Binding the sheet and loops of a Yersinia lysozyme inhibitor

This site on the membrane-bound lysozyme inhibitor of C-type lysozyme from Yersinia enterocolitica posed a mixed chemical problem. A tryptophan and a phenylalanine lay exposed on its strands, surrounded by charged side chains and loop backbone, so an antibody Fv had to cover the rings without stranding their polar neighbours. The structures and binding effects described here were computed, and none was measured.

Target sequence: CSLVQPKNETLHYQCGGTKLTVMQDNKQDKVSLVLDGKQLTLPQVRAASGAKYSDNHYTFWSKGNTAFVERDEKVIINDCRLLTTPNDSILQGEDR

Starting Fv: VH: QVQLVQSGAEVKKPGASVKVSCKASGYDLAYSFMHWVRQAPGQGLEWMGYIFSHFRDIKYNEKFKGKATMTSDTSASTAYMELSSLRSDDTAVYYCARAGHDSLALAYWGQGTTVTVSS VL: DIVMTQSPSTLSASVGDRVTITCKASQSVNKYVAWYQQKPGKAPKLLISDASNLQSGVPSRFSGSGSGTEFTLTISSLQPDDFATYFCQQDLDLPLTFGQGTKLEIK

In silico complex, binder last:
């Protein structure tokens, strides 16, 4: 029996004067992003609201079109708003 | 370190309102859940609801909808819970509480605010 | 609402005893149960999260176990500081709900 697999997406956020690119892996329930020159991969963890991804050092937490990033429980990137462009998330990597 | 300090005890008459404050330090109030928990004299604990200010997410236990109103002033690092149309059975200790980093369990508690409603 | 039912409601025990407090959920809550200790006039103190995860600063004589619908808090060798009321709480689903409490008294 074949199951429909979740698609990976690339999400682009504007966070004040900074842009943040987040690669969402919905098959493995994790996100990847580059911060401070480091590649981060953050697994999804349980939250009562929104989608929270954390490795106990960094946290990426989103709800709807908004998001923020914490490092060691301190917000370091806030006021992120998802940028809407027609092809950014559809064309990342392989189609189908 | 995370610390929650609540406003002092209140004595009110039936029909009045009361607003309990919970001042948070050691973290940014806007980016975390603040819970309110009630304990009537000699009784157990009842969850009243939470507020997450940044996500504009407020959930009430159905028992307290219309009775309790939760708000926050993030610039003052203070959460509030207002109780309206007080009755004698609203007499209780009211706690604010916050989850820890690794779970949804309530790791941090205010000292409690006693609200007494008597005629 | 998920009902959490504790037993016993009151427990009399002596220093050095092994005590066990049980909490039953009305439906599965996976491992998402916390245990709190409360002394008169004080806020609850978190002891255990996620059924078995001992909180920092809590003595190792405290332990928790269980999953699904049945959970236990065990104190392996009771100390004078342990006489208090204990509450279980599920945090799987809203509204969050507490057990009615178990008062642990000195015999």
């Amino acid at each position: 029996c074949s199951l429909v697999q979740p698609k990976n997406e690339t999400l682009h956020y504007q966070c004040g004067g900074t842009k943040l690119t987040v690669m969402q892996d919905n098959k493995q329930d994790k996100v990847s992003l580059v911060l401070d020159g480091k590649q981060l991969t953050l697994p999804q963890v349980r939250a009562a609201s929104g989608a929270k991804y954390s490795d106990n050092h960094y946290t990426f937490w989103s709800k709807g079109n908004t998001a923020f990033v914490e490092r060691d429980e301190k917000v370091i990137i806030n006021d992120c708003r998802l940028l809407t462009t027609p092809n950014d998330s559809i064309l990342q990597g392989e189609d189908r | 370190q995370v610390q929650l300090v609540q406003s002092g005890a209140e004595v009110k008459k039936p029909g009045a309102s009361v607003k309990v404050s919970c001042k948070a330090s050691g973290y940014d109030l806007a980016y975390s859940f603040m819970h309110w928990v009630r304990q009537a004299p000699g009784q157990g604990l009842e969850w009243m609801g939470y507020i997450f200010s940044h996500f504009r997410d407020i959930k009430y236990n159905e028992k307290f909808k219309g009775k309790a109103t939760m708000t926050s002033d993030t610039s003052a690092s203070t959460a509030y819970m207002e109780l309206s149309s007080l009755r004698s059975d609203d007499t209780a200790v009211y706690y604010c509480a916050r989850a820890g980093h690794d779970s949804l369990a309530l790791a941090y508690w205010g000292q409690g605010t006693t609200v007494t409603v008597s005629s | 609402d998920i009902v959490m039912t504790q037993s016993p409601s009151t427990l009399s025990a002596s220093v050095g005893d092994r005590v066990t407090i049980t909490c039953k959920a009305s439906q599965s809550v996976n491992k998402y149960v916390a245990w709190y200790q409360q002394k008169p006039g004080k806020a609850p103190k978190l002891l255990i999260s996620d059924a078995s995860n001992l909180q920092s600063g809590v003595p190792s004589r405290f332990s928790g176990s269980g999953s699904g619908t049945e959970f236990t808090l065990t104190i392996s060798s009771l100390q004078p500081d342990d006489f208090a009321t204990y509450f279980c709480q599920q945090d799987l689903d809203l509204p969050l709900t507490f057990g009615q409490g178990t008062k642990l008294e000195i015999k």

Binder residues are labelled heavy or light, and all others belong to the target. Numbering is sequential along each chain. Each trial was compared with the working design, the best so far, and only predicted improvements were carried forward.

1. Heavy F55Y added a hydroxyl to a ring that lay against the target's Trp61, Ser62, Lys63 and Phe68. The mutation was predicted to impair binding severely. The complex could no longer be placed reliably, suggesting that this niche had no room or partner for a hydroxyl.

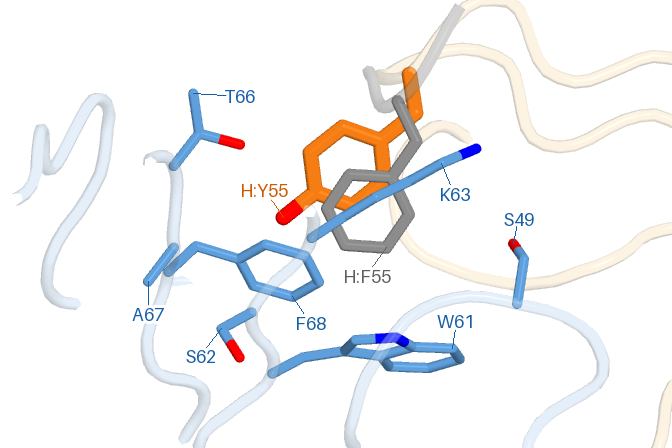
Heavy F55Y, with the old side chain gray, the new one orange, and target residues including Trp61, Lys63 and Phe68 blue. Only one of the repeated predictions is pictured each time, with dashes for its possible hydrogen bonds; only those that persist from model to model count as bonds in the text.

2. Heavy F52R put arginine in place of a ring touching Trp61 and Phe68. Predicted binding was greatly impaired, and no dependable pose emerged. Losing aromatic packing and forcing a charge against this patch were probably both costly.

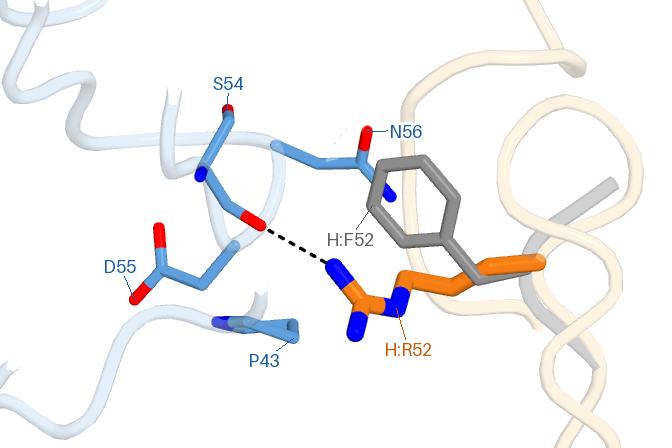
Heavy F52R, with the binders superposed, and target Pro43, Ser54, Asp55 and Asn56.

3. Heavy F55K replaced the ring beside Trp61 and Lys63, while light D91Y removed an aspartate that held Arg46 by a salt bridge and a backbone hydrogen bond. Together they were predicted to impair binding sharply, leaving the pose uncertain. Lysine near Lys63 was a plausible liability, but the effects were not separated.

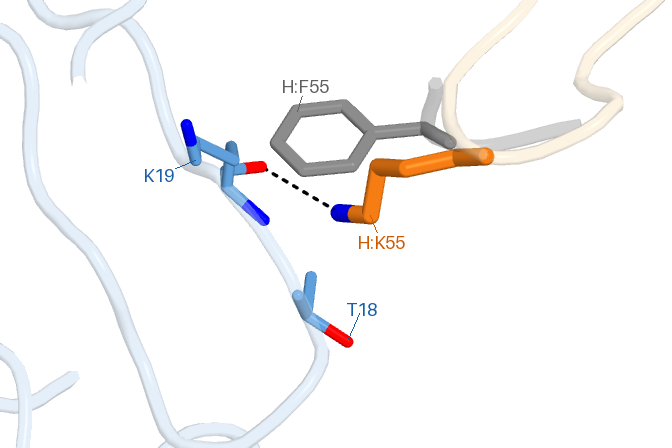
Heavy F55K, with the binders superposed, and target Thr18 and Lys19.

4. Heavy H101F exchanged a histidine resting on Glu73 for a nonpolar ring. This probably impaired predicted binding. The phenylalanine touched Asn56 and Glu73 and made a backbone hydrogen bond to Lys52, but may have suited such polar surroundings less well. Heavy Phe55 also lost contact with Ser62.

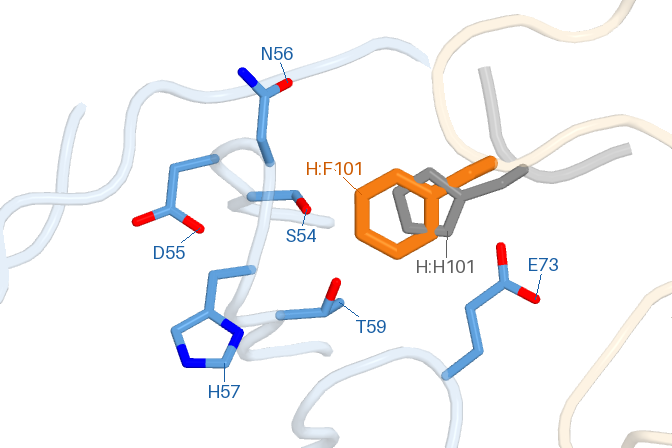
Heavy H101F with target Asn56, Thr59 and Glu73.

5. Heavy Y31F removed the hydroxyl from a ring contacting Phe68, Val75 and Asn78. Predicted binding was essentially unchanged. Phenylalanine kept the same partners, so the ring seemed to do most of the work.

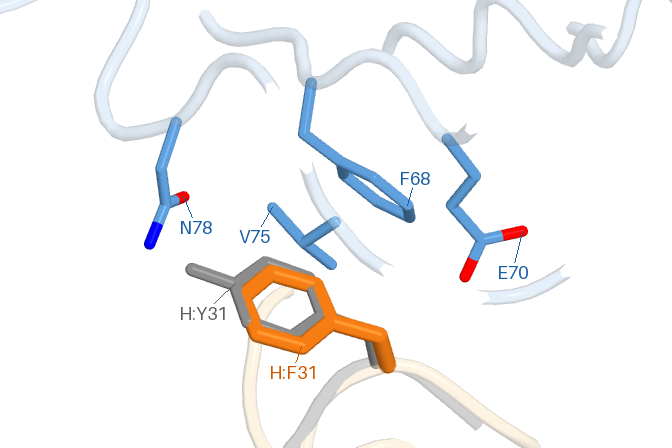
Heavy Y31F with target Phe68, Val75 and Asn78.

6. Light L96Y enlarged a CDR3 residue that had no consistent target contact. It was predicted to improve binding and entered the working design. The tyrosine only grazed Ala48, but heavy Tyr50 now packed against Ala48 and heavy Leu104 against Ala47, so the benefit may have come from seating its neighbours against that loop.

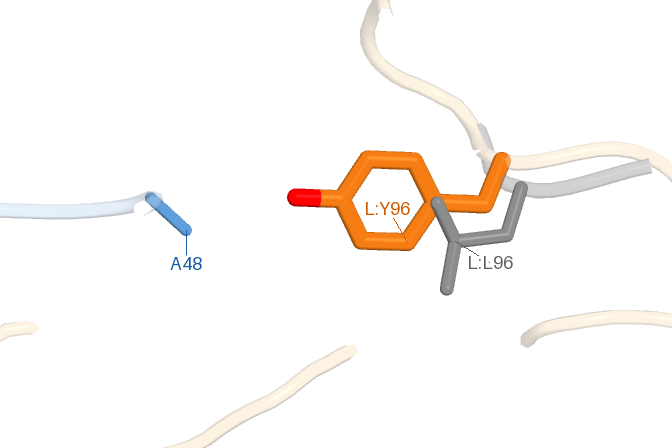
Light L96Y with target Ala48.

7. Heavy Y31F was tried in this new background, where the tyrosine still met Phe68, Val75 and Asn78. Again, predicted binding hardly moved. The packing persisted, and new links from heavy Arg98 to Glu73 and heavy His101 to Glu70 brought no evident advantage.

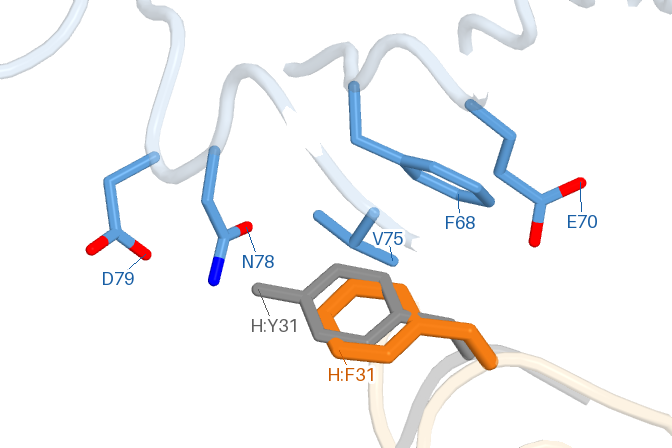
Heavy Y31F with target Phe68, Glu70, Val75 and Asn78.

8. Heavy H54K changed a histidine lying on Phe68, and light D91Y replaced the aspartate paired with Arg46. The combination was predicted to impair binding heavily, and gave no trustworthy pose. Light D91Y was shared with trial 3, which made it a suspect, although it was never tested alone.

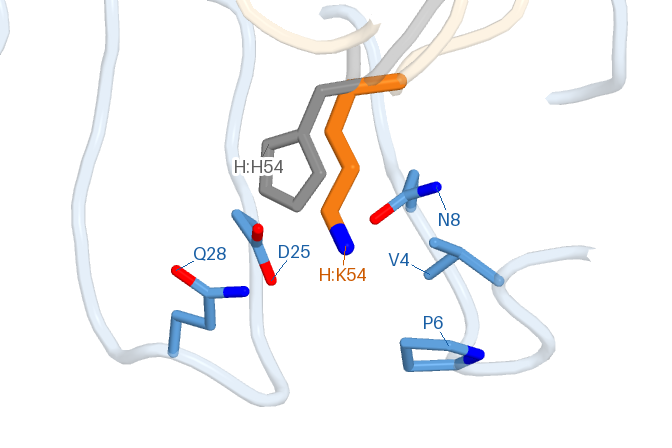
Heavy H54K, with the binders superposed, and target Val4, Pro6, Asp25 and Gln28.

9. Heavy L104D replaced a leucine against Arg46 and Ala47, while light D91W replaced the salt-bridge partner of Arg46. Predicted binding stayed about level. The tryptophan packed against Arg46, and the new aspartate hydrogen-bonded to the Ala48 backbone. These contacts may have compensated, making that salt bridge dispensable in this combination.

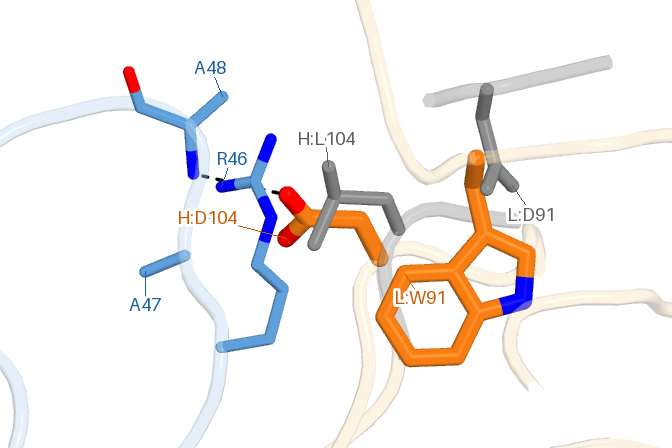
Heavy L104D and light D91W with target Arg46, Ala47 and Ala48.

10. Heavy S32R lengthened a CDR1 serine that lacked a steady target partner. A slight improvement in binding was predicted, and the mutation was kept. Arginine formed a salt bridge with Glu70, apparently reaching a charge too distant for serine.

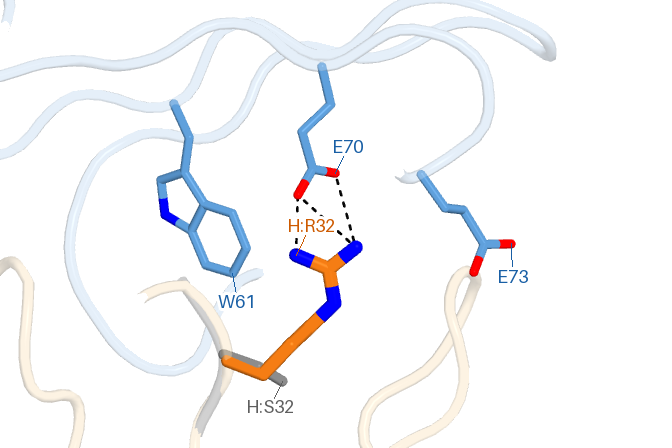
Heavy S32R with target Trp61, Glu70 and Glu73.

11. Light L92Y replaced a leucine that just brushed Arg46. The change was predicted to leave binding much as it was. A backbone hydrogen bond to Arg46 appeared, perhaps offset by heavy Tyr31 losing Asn78 and heavy Leu104 losing Ala47.

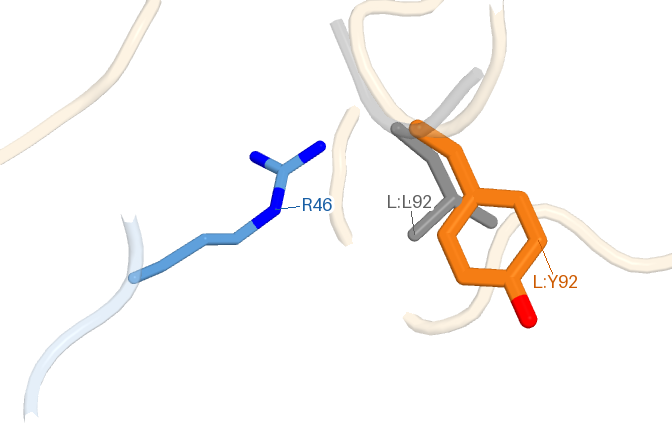
Light L92Y with target Arg46.

12. Heavy Y31V shortened the residue on Phe68, Val75 and Asn78, and heavy L104V the one on Arg46 and Ala47. The pair was predicted to impair binding. Heavy Val104 kept its partners, whereas heavy Val31 no longer reached Asn78, and heavy His101 parted from Glu73. Loss of the ring was a likely cause, though neither mutation was isolated.

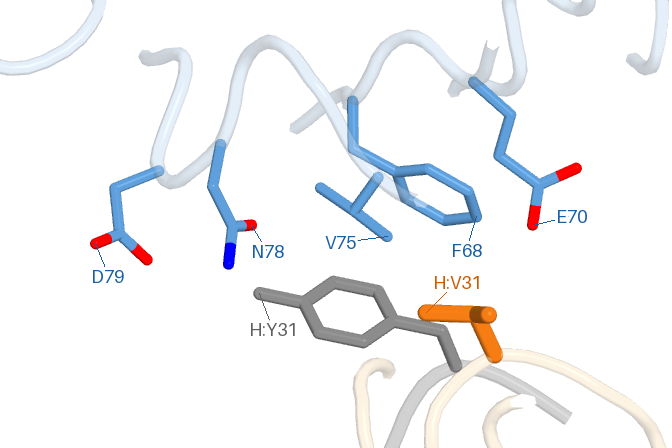
Heavy Y31V with target Phe68, Val75 and Asn78.

13. Heavy F33P substituted proline for a ring contacting Ala48, Ser49 and Trp61. This was predicted to improve binding and was carried forward. Proline scarcely reached Ala48, but heavy Arg32 gained packing with Trp61, heavy Phe52 with Ser49, and heavy Asp57 with Lys63. The phenylalanine may have been crowding its neighbours.

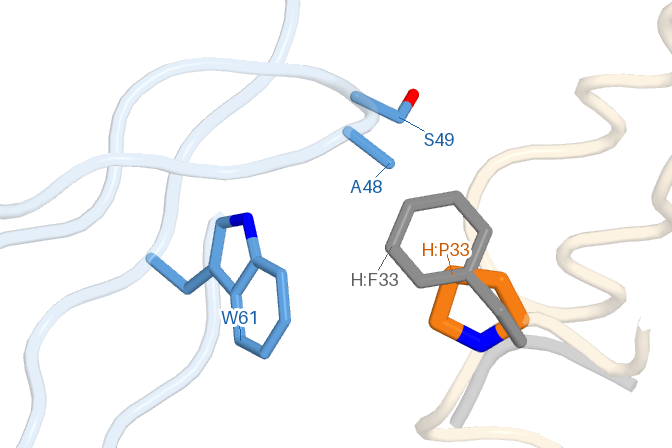
Heavy F33P with target Ala48, Ser49 and Trp61.

14. Heavy H54Y changed the histidine on Phe68, and light Y96W the tyrosine skimming Ala48. Predicted binding improved, and both joined the working design. Heavy Tyr54 lay against Ala67 and Phe68 and hydrogen-bonded to the backbone of Ala67, Asp79 and Cys80, while light Trp96 had no lasting target contact. The backbone bonds offered a plausible explanation, but the gain could only be assigned to the pair.

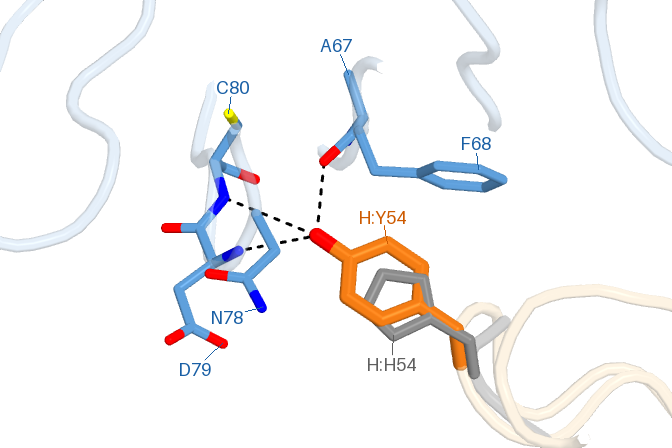
Heavy H54Y with target Ala67, Phe68, Asp79 and Cys80.

15. Light L92W placed a large ring where leucine made glancing contact with Arg46. No appreciable change in binding was predicted. Tryptophan made equally slight contact, suggesting that bulk at this edge found little to cover.

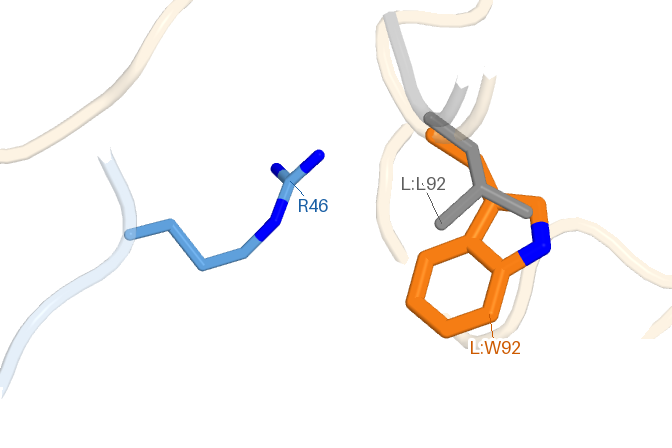
Light L92W with target Arg46.

16. Heavy P33E replaced the proline, which by then only grazed Trp61. It was predicted to improve binding slightly and was retained. Glutamate fitted against Ala48 and Ser49 and hydrogen-bonded to the Ser49 backbone, probably recovering loop contact without the bulk of a ring.

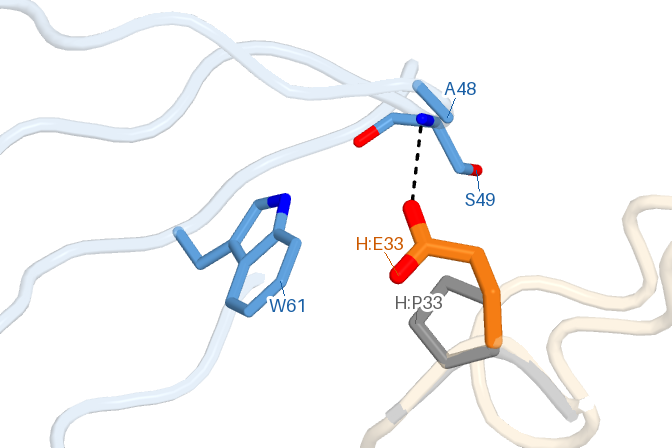
Heavy P33E with target Ala48, Ser49 and Trp61.

17. Heavy H101K put lysine in place of the histidine against Glu73. The predicted effect on binding was neutral. Lysine kept that contact and hydrogen-bonded to the Asn56 backbone. Alongside trial 4, this hinted that polarity mattered more here than a ring.

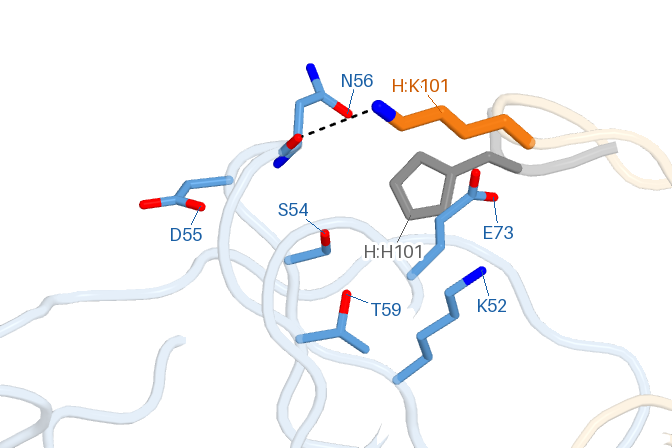
Heavy H101K with target Lys52, Asn56 and Glu73.

18. Heavy R32G removed the side chain that lay on Trp61 and paired with Glu70. The mutation was predicted to impair binding. Glycine lost the salt bridge and most of the Trp61 contact, supporting the inference that arginine's reach and charge were useful.

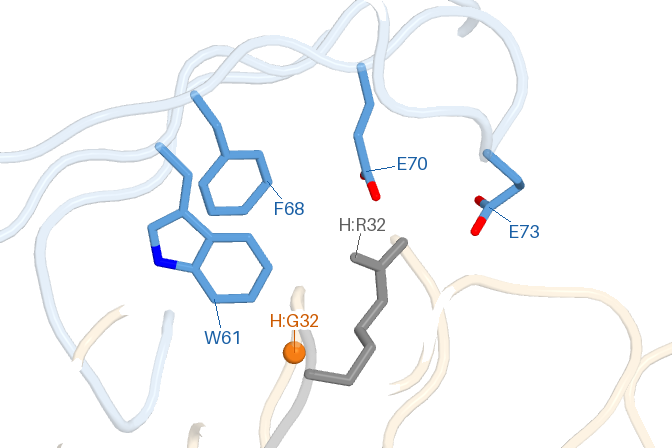
Heavy R32G with target Trp61, Phe68 and Glu70.

The best design was that of trial 16, carrying heavy S32R, F33E and H54Y and light L96W. It was predicted to bind far better than the start, in a confidently modelled pose.

Final Fv: VH: QVQLVQSGAEVKKPGASVKVSCKASGYDLAYREMHWVRQAPGQGLEWMGYIFSYFRDIKYNEKFKGKATMTSDTSASTAYMELSSLRSDDTAVYYCARAGHDSLALAYWGQGTTVTVSS VL: DIVMTQSPSTLSASVGDRVTITCKASQSVNKYVAWYQQKPGKAPKLLISDASNLQSGVPSRFSGSGSGTEFTLTISSLQPDDFATYFCQQDLDLPWTFGQGTKLEIK

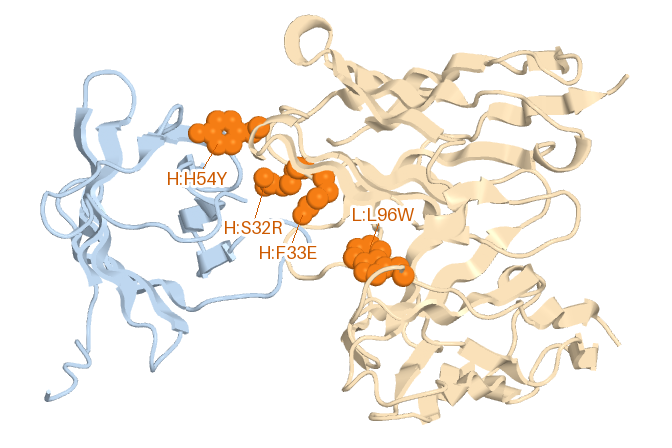
The final complex, with the target pale blue, the binder pale orange, and side chains that differ from the start as orange spheres.

The predictions favored an aromatic core over the target's Trp61 and Phe68: phenylalanines at heavy 52 and 55, either tyrosine or phenylalanine at heavy 31, and a tyrosine at heavy 54 reaching exposed backbone, tested only alongside light Trp96. Around that core they favored a long cation at heavy 32 for Glu70, glutamate at heavy 33 for the Ser49 backbone, and probably a polar residue at heavy 101. Arg46 was held by light Asp50, light Asp91, light Tyr32 and heavy Leu104, though an alternative arrangement was tolerated.

The changes to avoid were a charge at heavy 52, even an added hydroxyl at heavy 55, and removal of the heavy 32 side chain. Paired mutations also cast doubt on lysine at heavy 54 or 55, valine at heavy 31 and tyrosine at light 91. Bulk alone was no guide to predicted binding, since larger rings added nothing at light 92 and phenylalanine was the least favored residue tried at heavy 33.